# Substitutions at the interface of a nanobody and a fatty acid desaturase

Target, a fatty acid desaturase or one domain of it: MDFIDVNAIRNWHAHVYFDAASRDAAWTFRQTIEARFGAIIELGRFHERPVGPHPAWSYQIAFGAAQFDEIVPWLVLNHGALDIFLHPNTGDDLRDHRDSAVWIGKSYALNLDALAR

Starting binder, a nanobody (VHH): QVQLVESGGGLVQPGGSLRLSCAASGFNFGLSKLYWVRQPPGKGLEWVSGIDDDPDKTIYADSVEGRFTIIRDNDKKMVYLQMTSLKTEDTAVYYCAKGQMYGGQLWPDYEGQGTQVTVSS

Computed backbone of the complex, before any changes:
């Protein structure tokens, strides 16, 4: 089996999952992330509906490989009741979401059919 | 505040060329994926092209592949769409967008106000 070099990772996405009941907590968490990390990340839209492969409401946090060791441990320690789907971006969307998924908190079944096109 | 400002639209003959520009501000451009979408007369939005944070990673709709080229300049925070071999079917308002693409469907976070391209004899 050939191993994939970590240099194949161009950046990372973390998706913070929430629903109507946790909306306010998710928004407060998003504001904290922006205040703490805003200069080194890109925050996506606060989606109050499922988008793409995500089975819950979510927002995206994008960051580079150089920021992984600062951002990911903070998320691990501070996610609370919010669940986070973390994946690399290597150019292969299906593999990145299916095979390289990292869950902080509870895991979910992704709508992988949304990635087939 | 996120802003995407398109320019470079105009009237061009079939077979002609045109270059659209998009000036971006108010977000981390280097970590963002950027897209061109268009709205033909009387139709809904359709995606045209996208570019990853890696400038070499580009995608094109089947209808424009081989004719259009998407380019980004991270230093200037600009996205371009170089259009060649234009057809009357390319007539549309063209929008620059940032967002997420899944399975050929764009989920825009933001888009600009658009620039008109008209391809007519």
């Amino acid at each position: 089996m050939d191993f994939i070099d970590v240099n194949a990772i161009r950046n990372w996405h973390a998706h913070v999952y929430f629903d109507a009941a946790s909306r306010d907590a998710a928004w407060t968490f998003r504001q904290t992330i922006e205040a703490r990390f805003g200069a080194i990340i890109e925050l996506g839209r606060f989606h109050e509906r499922p988008v793409g492969p995500h089975p819950a409401w979510s927002y995206q946090i994008a960051f580079g490989a150089a920021q992984f060791d600062e951002i990911v441990p903070w998320l691990v320690l501070n996610h609370g009741a919010l669940d986070i789907f973390l994946h690399p971006n290597t150019g292969d969307d299906l593999r990145d979401h299916r095979d390289s998924a990292v869950w902080i908190g509870k895991s979910y079944a992704l709508n992988l059919d949304a990635l087939a096109r | 505040q996120v802003q995407l400002v398109e320019s470079g639209g105009g009237l061009v003959q079939p077979g002609g060329s045109l270059r659209l520009s998009c000036a971006a501000s108010g977000f981390n451009f280097g970590l963002s994926k950027l897209y061109w979408v268009r709205q033909p007369p009387g139709k809904g939005l359709e995606w045209v092209s996208g570019i990853d944070d890696d400038p070499d990673k580009t995608i094109y709709a089947d209808s424009v592949e081989g004719r259009f080229t998407i380019i980004r300049d991270n230093d200037k925070k600009m996205v371009y769409l170089q259009m060649t071999s234009l057809k009357t079917e390319d007539t549309a308002v063209y929008y620059c967008a940032k967002g997420q693409m899944y399975g050929g469907q764009l989920w825009p976070d933001y888009e600009g106000q658009g620039t008109q391209v008209t391809v007519s004899s």

Numbering runs sequentially along each chain and follows no antibody scheme. All structures and changes in binding are computed predictions, not measurements.

The site spans the target's strand residues Arg10, Asn11, Gln60, Ala62 and Phe63, loop residues between Ile41 and His54, and helical Ala114 and Leu115. Initially, binder Leu31 rests against the nonpolar patch of target Ile41, Ala62 and Phe63, while binder Tyr102 and Trp107 lie around target Gly52. Salt bridges join binder Asp54 to target Arg10 and binder Lys98 to target Glu42.

## Trial 1. Position 28

Changing binder asparagine 28 to phenylalanine lowers predicted affinity relative to the starting design. The backbone hydrogen bond to target Glu42 survives, but packing moves from that residue to target Ile40. Binder Leu31 also loses contact with target Ile41 and Glu42, suggesting that the ring unsettles its neighbours.

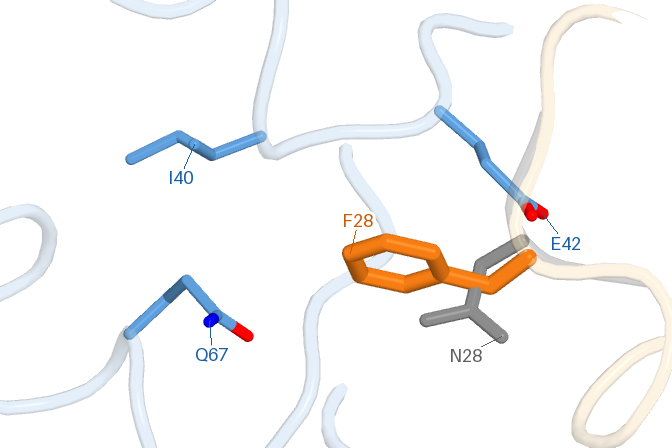
Asparagine 28 to phenylalanine, with the old side chain gray, the new one orange, and target Ile40, Glu42 and Gln67 blue. Only one of the repeated predictions is pictured each time, with dashes for its possible hydrogen bonds; some don't hold up in repeat predictions, and the text doesn't count them.

## Trial 2. Position 102

With tyrosine 102 changed to phenylalanine, the design ranks lower than the start, which remains the running best. The ring still lies against target Gly52 and Pro53, but the hydrogen bond to target His54 and the contact with Leu115 disappear. The hydroxyl probably helps position the ring.

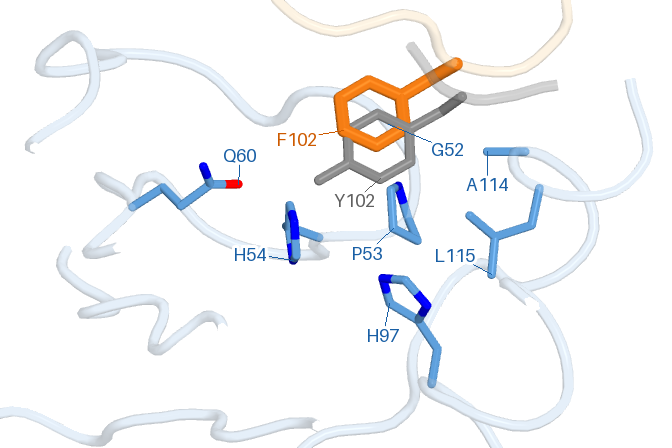
Tyrosine 102 to phenylalanine, near target Gly52, Pro53, His54 and Leu115.

## Trial 3. Position 107

The tryptophan 107 to lysine variant is expected to be a far weaker binder. The indole covers target Val51 and Gly52, whereas the lysine variant cannot be placed reliably. A flexible cation may be a poor match for a surface near target Arg49.

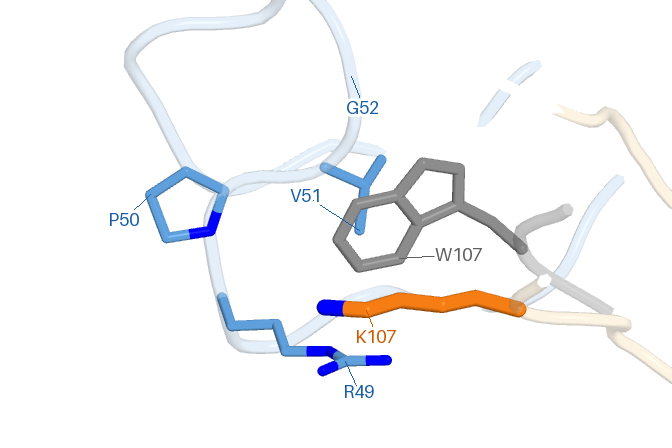
Tryptophan 107 to lysine, overlaid on the earlier pose beside target Arg49, Val51 and Gly52.

## Trial 4. Position 100

The modelled interface improves on changing glutamine 100 to glutamate. Glutamine rests against target Gln60, while glutamate lies along target Arg45 and hydrogen-bonds to its backbone and to target His47. A carboxylate plausibly suits these donors and the nearby positive charge, outweighing losses that include binder Tyr102's bond to target His54. This variant becomes the running best.

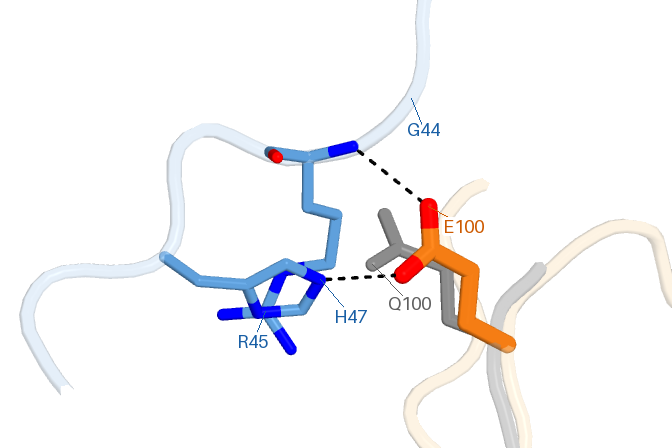
Glutamine 100 to glutamate, with the old binder overlaid on the new pose near target Gly44, Arg45 and His47.

## Trial 5. Position 105

Predicted affinity is essentially unchanged by glutamine 105 to arginine. Glutamine has no persistent target contact, and arginine brings a like charge near target Arg49. New hydrogen bonds elsewhere, including one between the backbones of binder Gly103 and target Ala114, may offset any repulsion. Gln105 stays.

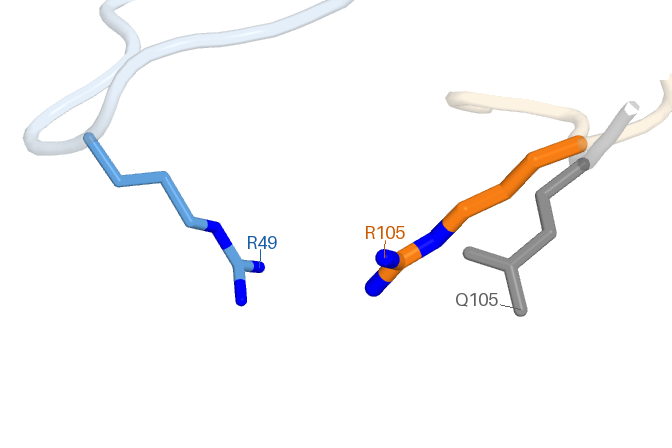
Glutamine 105 to arginine, with the old binder overlaid on the new pose near target Arg49.

## Trial 6. Position 107

Tryptophan 107 to glutamate ranks about level with the running best. In this background the tryptophan leans on target Arg45. Glutamate keeps that contact, adds a hydrogen bond through its backbone, and forms salt bridges with target Arg45 and Arg49. Charge pairing appears to compensate for the missing ring, as lysine could not, although lysine was tried in an earlier background. Trp107 is retained.

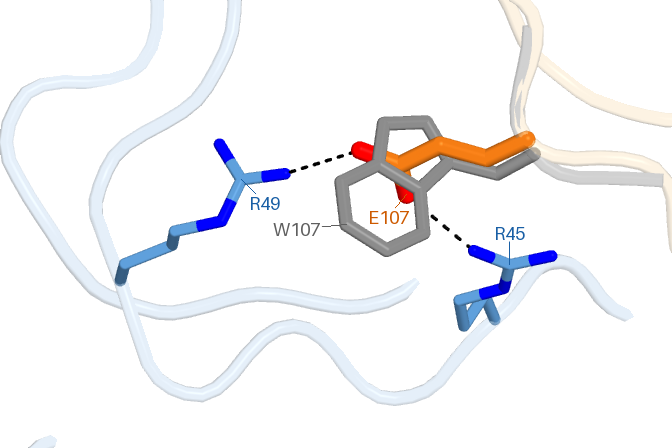
Tryptophan 107 to glutamate, beside target Arg45 and Arg49.

## Trial 7. Positions 31 and 57

Together, leucine 31 to aspartate and lysine 57 to asparagine make predicted affinity far lower. Leu31 sits on the nonpolar patch, while Lys57 touches target Gly91 and pairs with target Asp93. The variant has no dependable binding geometry. Burying a carboxylate and removing a salt bridge could both be costly, and their effects cannot be separated.

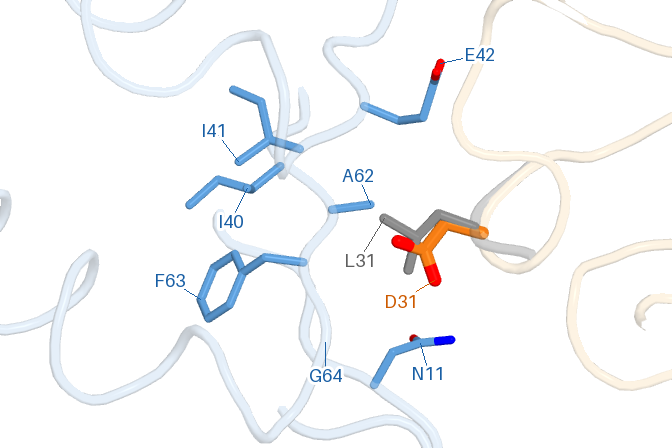
Leucine 31 to aspartate, overlaid on the earlier pose among target Asn11, Ile41, Ala62 and Phe63.

## Trial 8. Positions 27 and 31

The modelled interface deteriorates when phenylalanine 27 to methionine accompanies leucine 31 to phenylalanine. Either residue at binder position 27 only grazes target Glu42. Phe31 keeps leucine's contacts with target Asn11, Ala62 and Phe63 but loses Ile41 and Glu42. The binder shifts, and its Lys57 no longer pairs with target Asp93. The ring may be too bulky for the patch, though neither substitution is tested alone.

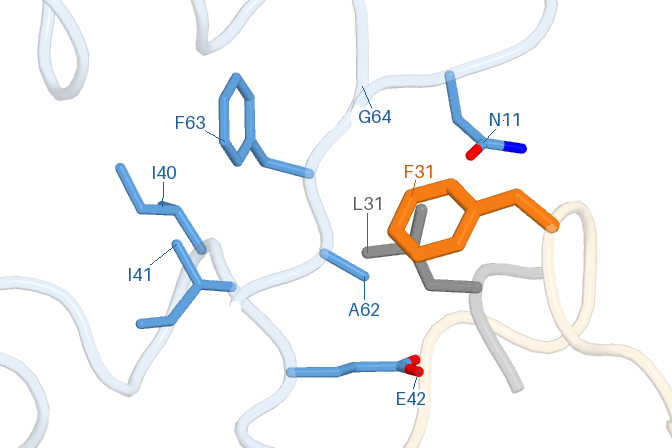
Leucine 31 to phenylalanine, among target Asn11, Ile41, Glu42, Ala62 and Phe63.

## Trial 9. Positions 31 and 53

The design combining leucine 31 to valine with aspartate 53 to valine is expected to be a far stronger binder. Val31 keeps the contacts with target Ile41, Ala62 and Phe63, and its backbone now hydrogen-bonds to target Asn11. Val53 exchanges aspartate's hydrogen bond to that asparagine for packing against target Arg10 and Asn11. Nearby, binder Phe27 settles against target Glu42, and binder Asn28 engages target Ile40.

The shorter side chain at 31 may let its loop seat better, while valine at 53 may suit the aliphatic part of the arginine. Neither can be credited alone, and both enter the running best.

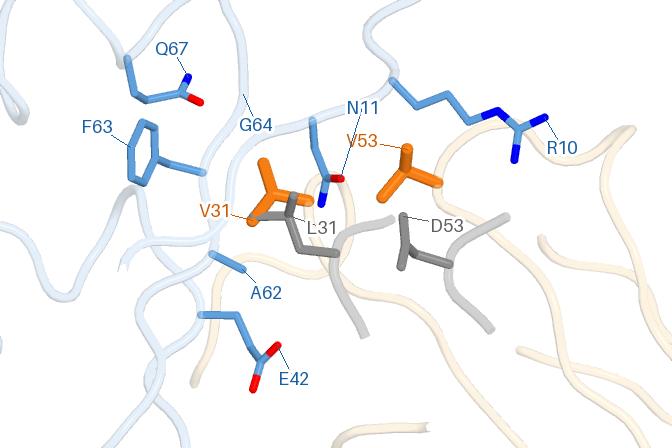
Leucine 31 to valine and aspartate 53 to valine, with target Arg10, Asn11, Ala62 and Phe63.

## Trial 10. Position 32

Serine 32 to tyrosine ranks far lower than the new running best. The serine fits against target Glu42, and with tyrosine the binder's placement becomes uncertain. There is probably too little room for a large ring.

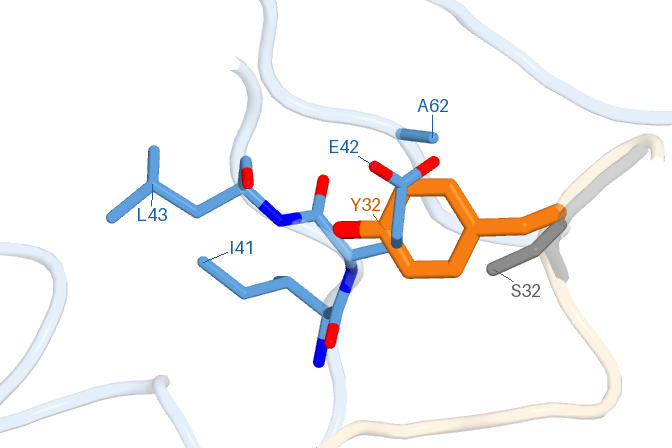
Serine 32 to tyrosine, overlaid on the earlier pose near target Ile41, Glu42, Leu43 and Ala62.

## Trial 11. Position 52

Predicted affinity is much lower after changing aspartate 52 to glutamate. Aspartate forms a salt bridge with target Arg10, but no trustworthy complex emerges for glutamate. Because the charge is conserved, the extra methylene is the likely problem, suggesting that this pairing depends on side-chain length.

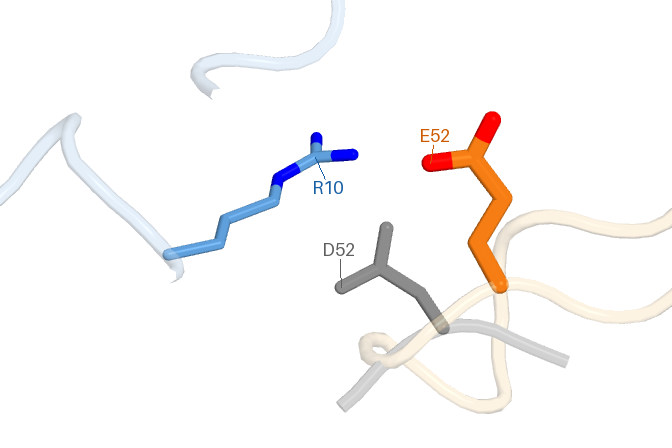
Aspartate 52 to glutamate, beside target Arg10.

## Trial 12. Position 102

With tyrosine 102 changed to isoleucine, the modelled interface deteriorates sharply. In the running best, tyrosine contacts target Gly52, Pro53, His54 and Leu115 and again hydrogen-bonds to the histidine. Isoleucine reaches only target Val51, and binder Trp107 loses its hold on target Val51 and Gly52. A short, branched side chain apparently replaces neither the flat ring nor its polar tip.

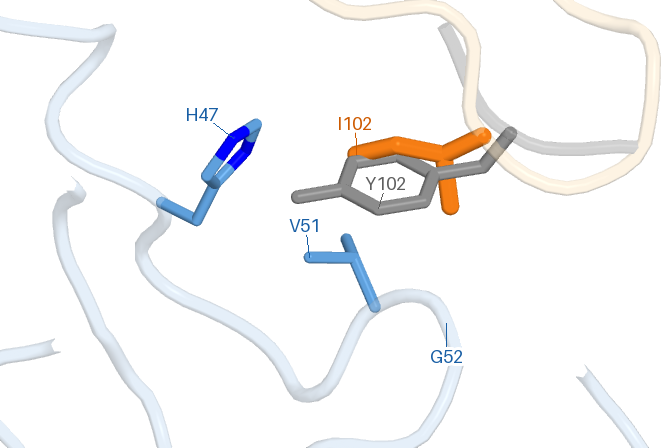
Tyrosine 102 to isoleucine, with the old binder overlaid on the new pose near target His47, Val51 and Gly52.

## Trial 13. Position 31

Changing valine 31 to histidine is expected to give a much weaker binder. Valine's nonpolar contacts and backbone bond to target Asn11 vanish, and histidine finds no lasting partner. The binder moves, and its Asn28 parts from target Ile40. Alongside the aspartate and phenylalanine variants, this suggests that the patch favors a compact aliphatic residue.

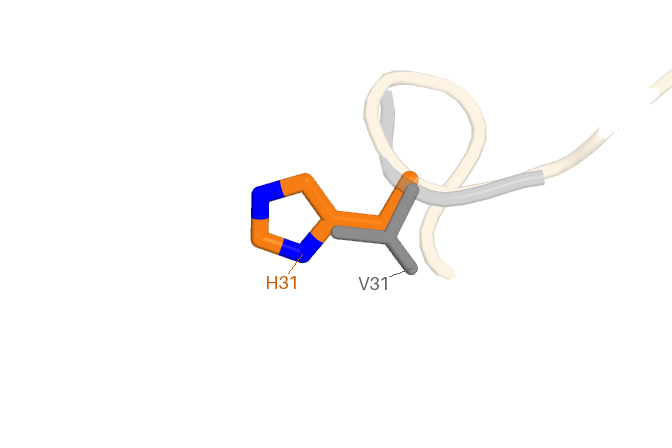
Valine 31 to histidine, with the old binder overlaid on the new pose and no target residue close enough to draw.

## Trial 14. Positions 28 and 103

A variant carrying asparagine 28 to serine and glycine 103 to histidine ranks far lower. Asn28 nestles against target Ile40 and Ile41 and hydrogen-bonds to their backbones, while Gly103 skims target Ala114 through Arg117. The variant's position is too uncertain to assign contacts. Serine may be too short, histidine too large, or both.

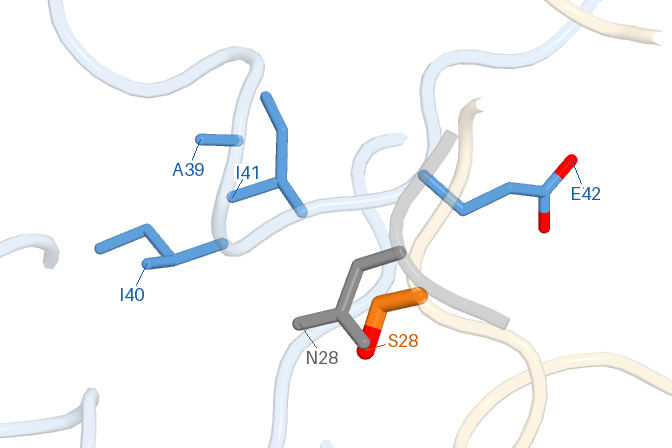
Asparagine 28 to serine, near target Ala39, Ile40, Ile41 and Glu42.

## Trial 15. Position 103

Glycine 103 to tyrosine lowers predicted affinity. Where glycine makes only glancing contact, tyrosine lies against target Asp113 and Ala114 and forms a backbone-to-backbone hydrogen bond with the latter. However, binder Tyr102 loses target His54, and binder Glu100 switches its hydrogen bond from target His47 to Gln60. The added packing seems to come at the expense of more useful interactions.

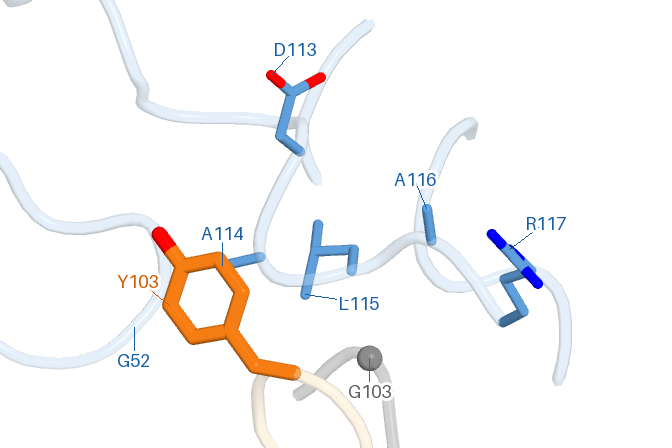
Glycine 103 to tyrosine, near target Gly52 and Asp113 through Arg117.

## Trial 16. Position 110

The design ranks higher with tyrosine 110 changed to aspartate, and becomes the running best. Tyrosine only brushes target Arg45, and aspartate makes no sustained contact, although binder Gly103 gains a backbone hydrogen bond with target Ala114. Direct contacts do not explain the result; longer-range attraction to the target's arginines is one possibility.

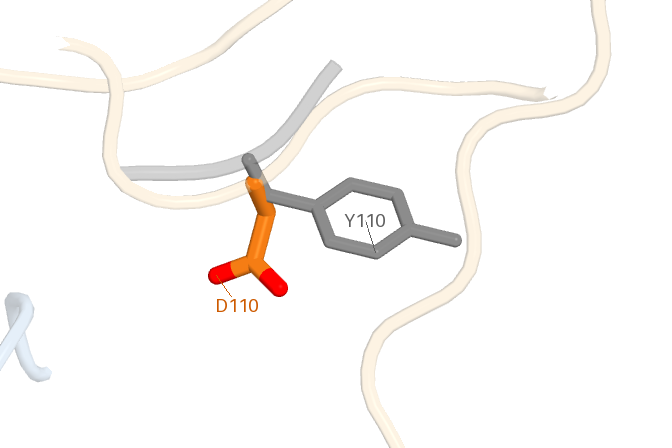
Tyrosine 110 to aspartate, with no target residue close enough to draw.

## The overall best design

The overall best ranks far higher than the start and has a confidently predicted interface. It carries leucine 31 to valine, aspartate 53 to valine, glutamine 100 to glutamate and tyrosine 110 to aspartate.

Final sequence: QVQLVESGGGLVQPGGSLRLSCAASGFNFGVSKLYWVRQPPGKGLEWVSGIDVDPDKTIYADSVEGRFTIIRDNDKKMVYLQMTSLKTEDTAVYYCAKGEMYGGQLWPDDEGQGTQVTVSS

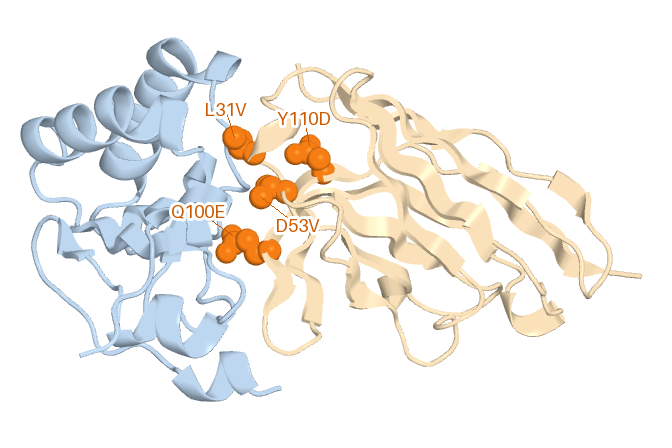
The whole final complex, with the target pale blue, the binder pale orange, and side chains that differ from the start as orange spheres.

## What this target wants from a binder

The predictions favor a compact aliphatic residue at binder position 31, against target Ile41, Ala62 and Phe63, together with valine at 53 against target Arg10 and Asn11. Around these, they favor binder Asn28 for backbone hydrogen bonding, a small residue at 32, and the short acid Asp52 opposite target Arg10.

Along the target's loop, they favor binder Glu100 near target His47, and binder Tyr102 with both ring and hydroxyl at target His54. Binder position 103 fares best as glycine, 107 accepts tryptophan or glutamate, and 110 ranks higher as aspartate than as tyrosine.

In the binder, the predictions argue against bulky or polar residues at 31, aromatic rings at 28, 32 and 103, a longer acid at 52, and lysine at 107.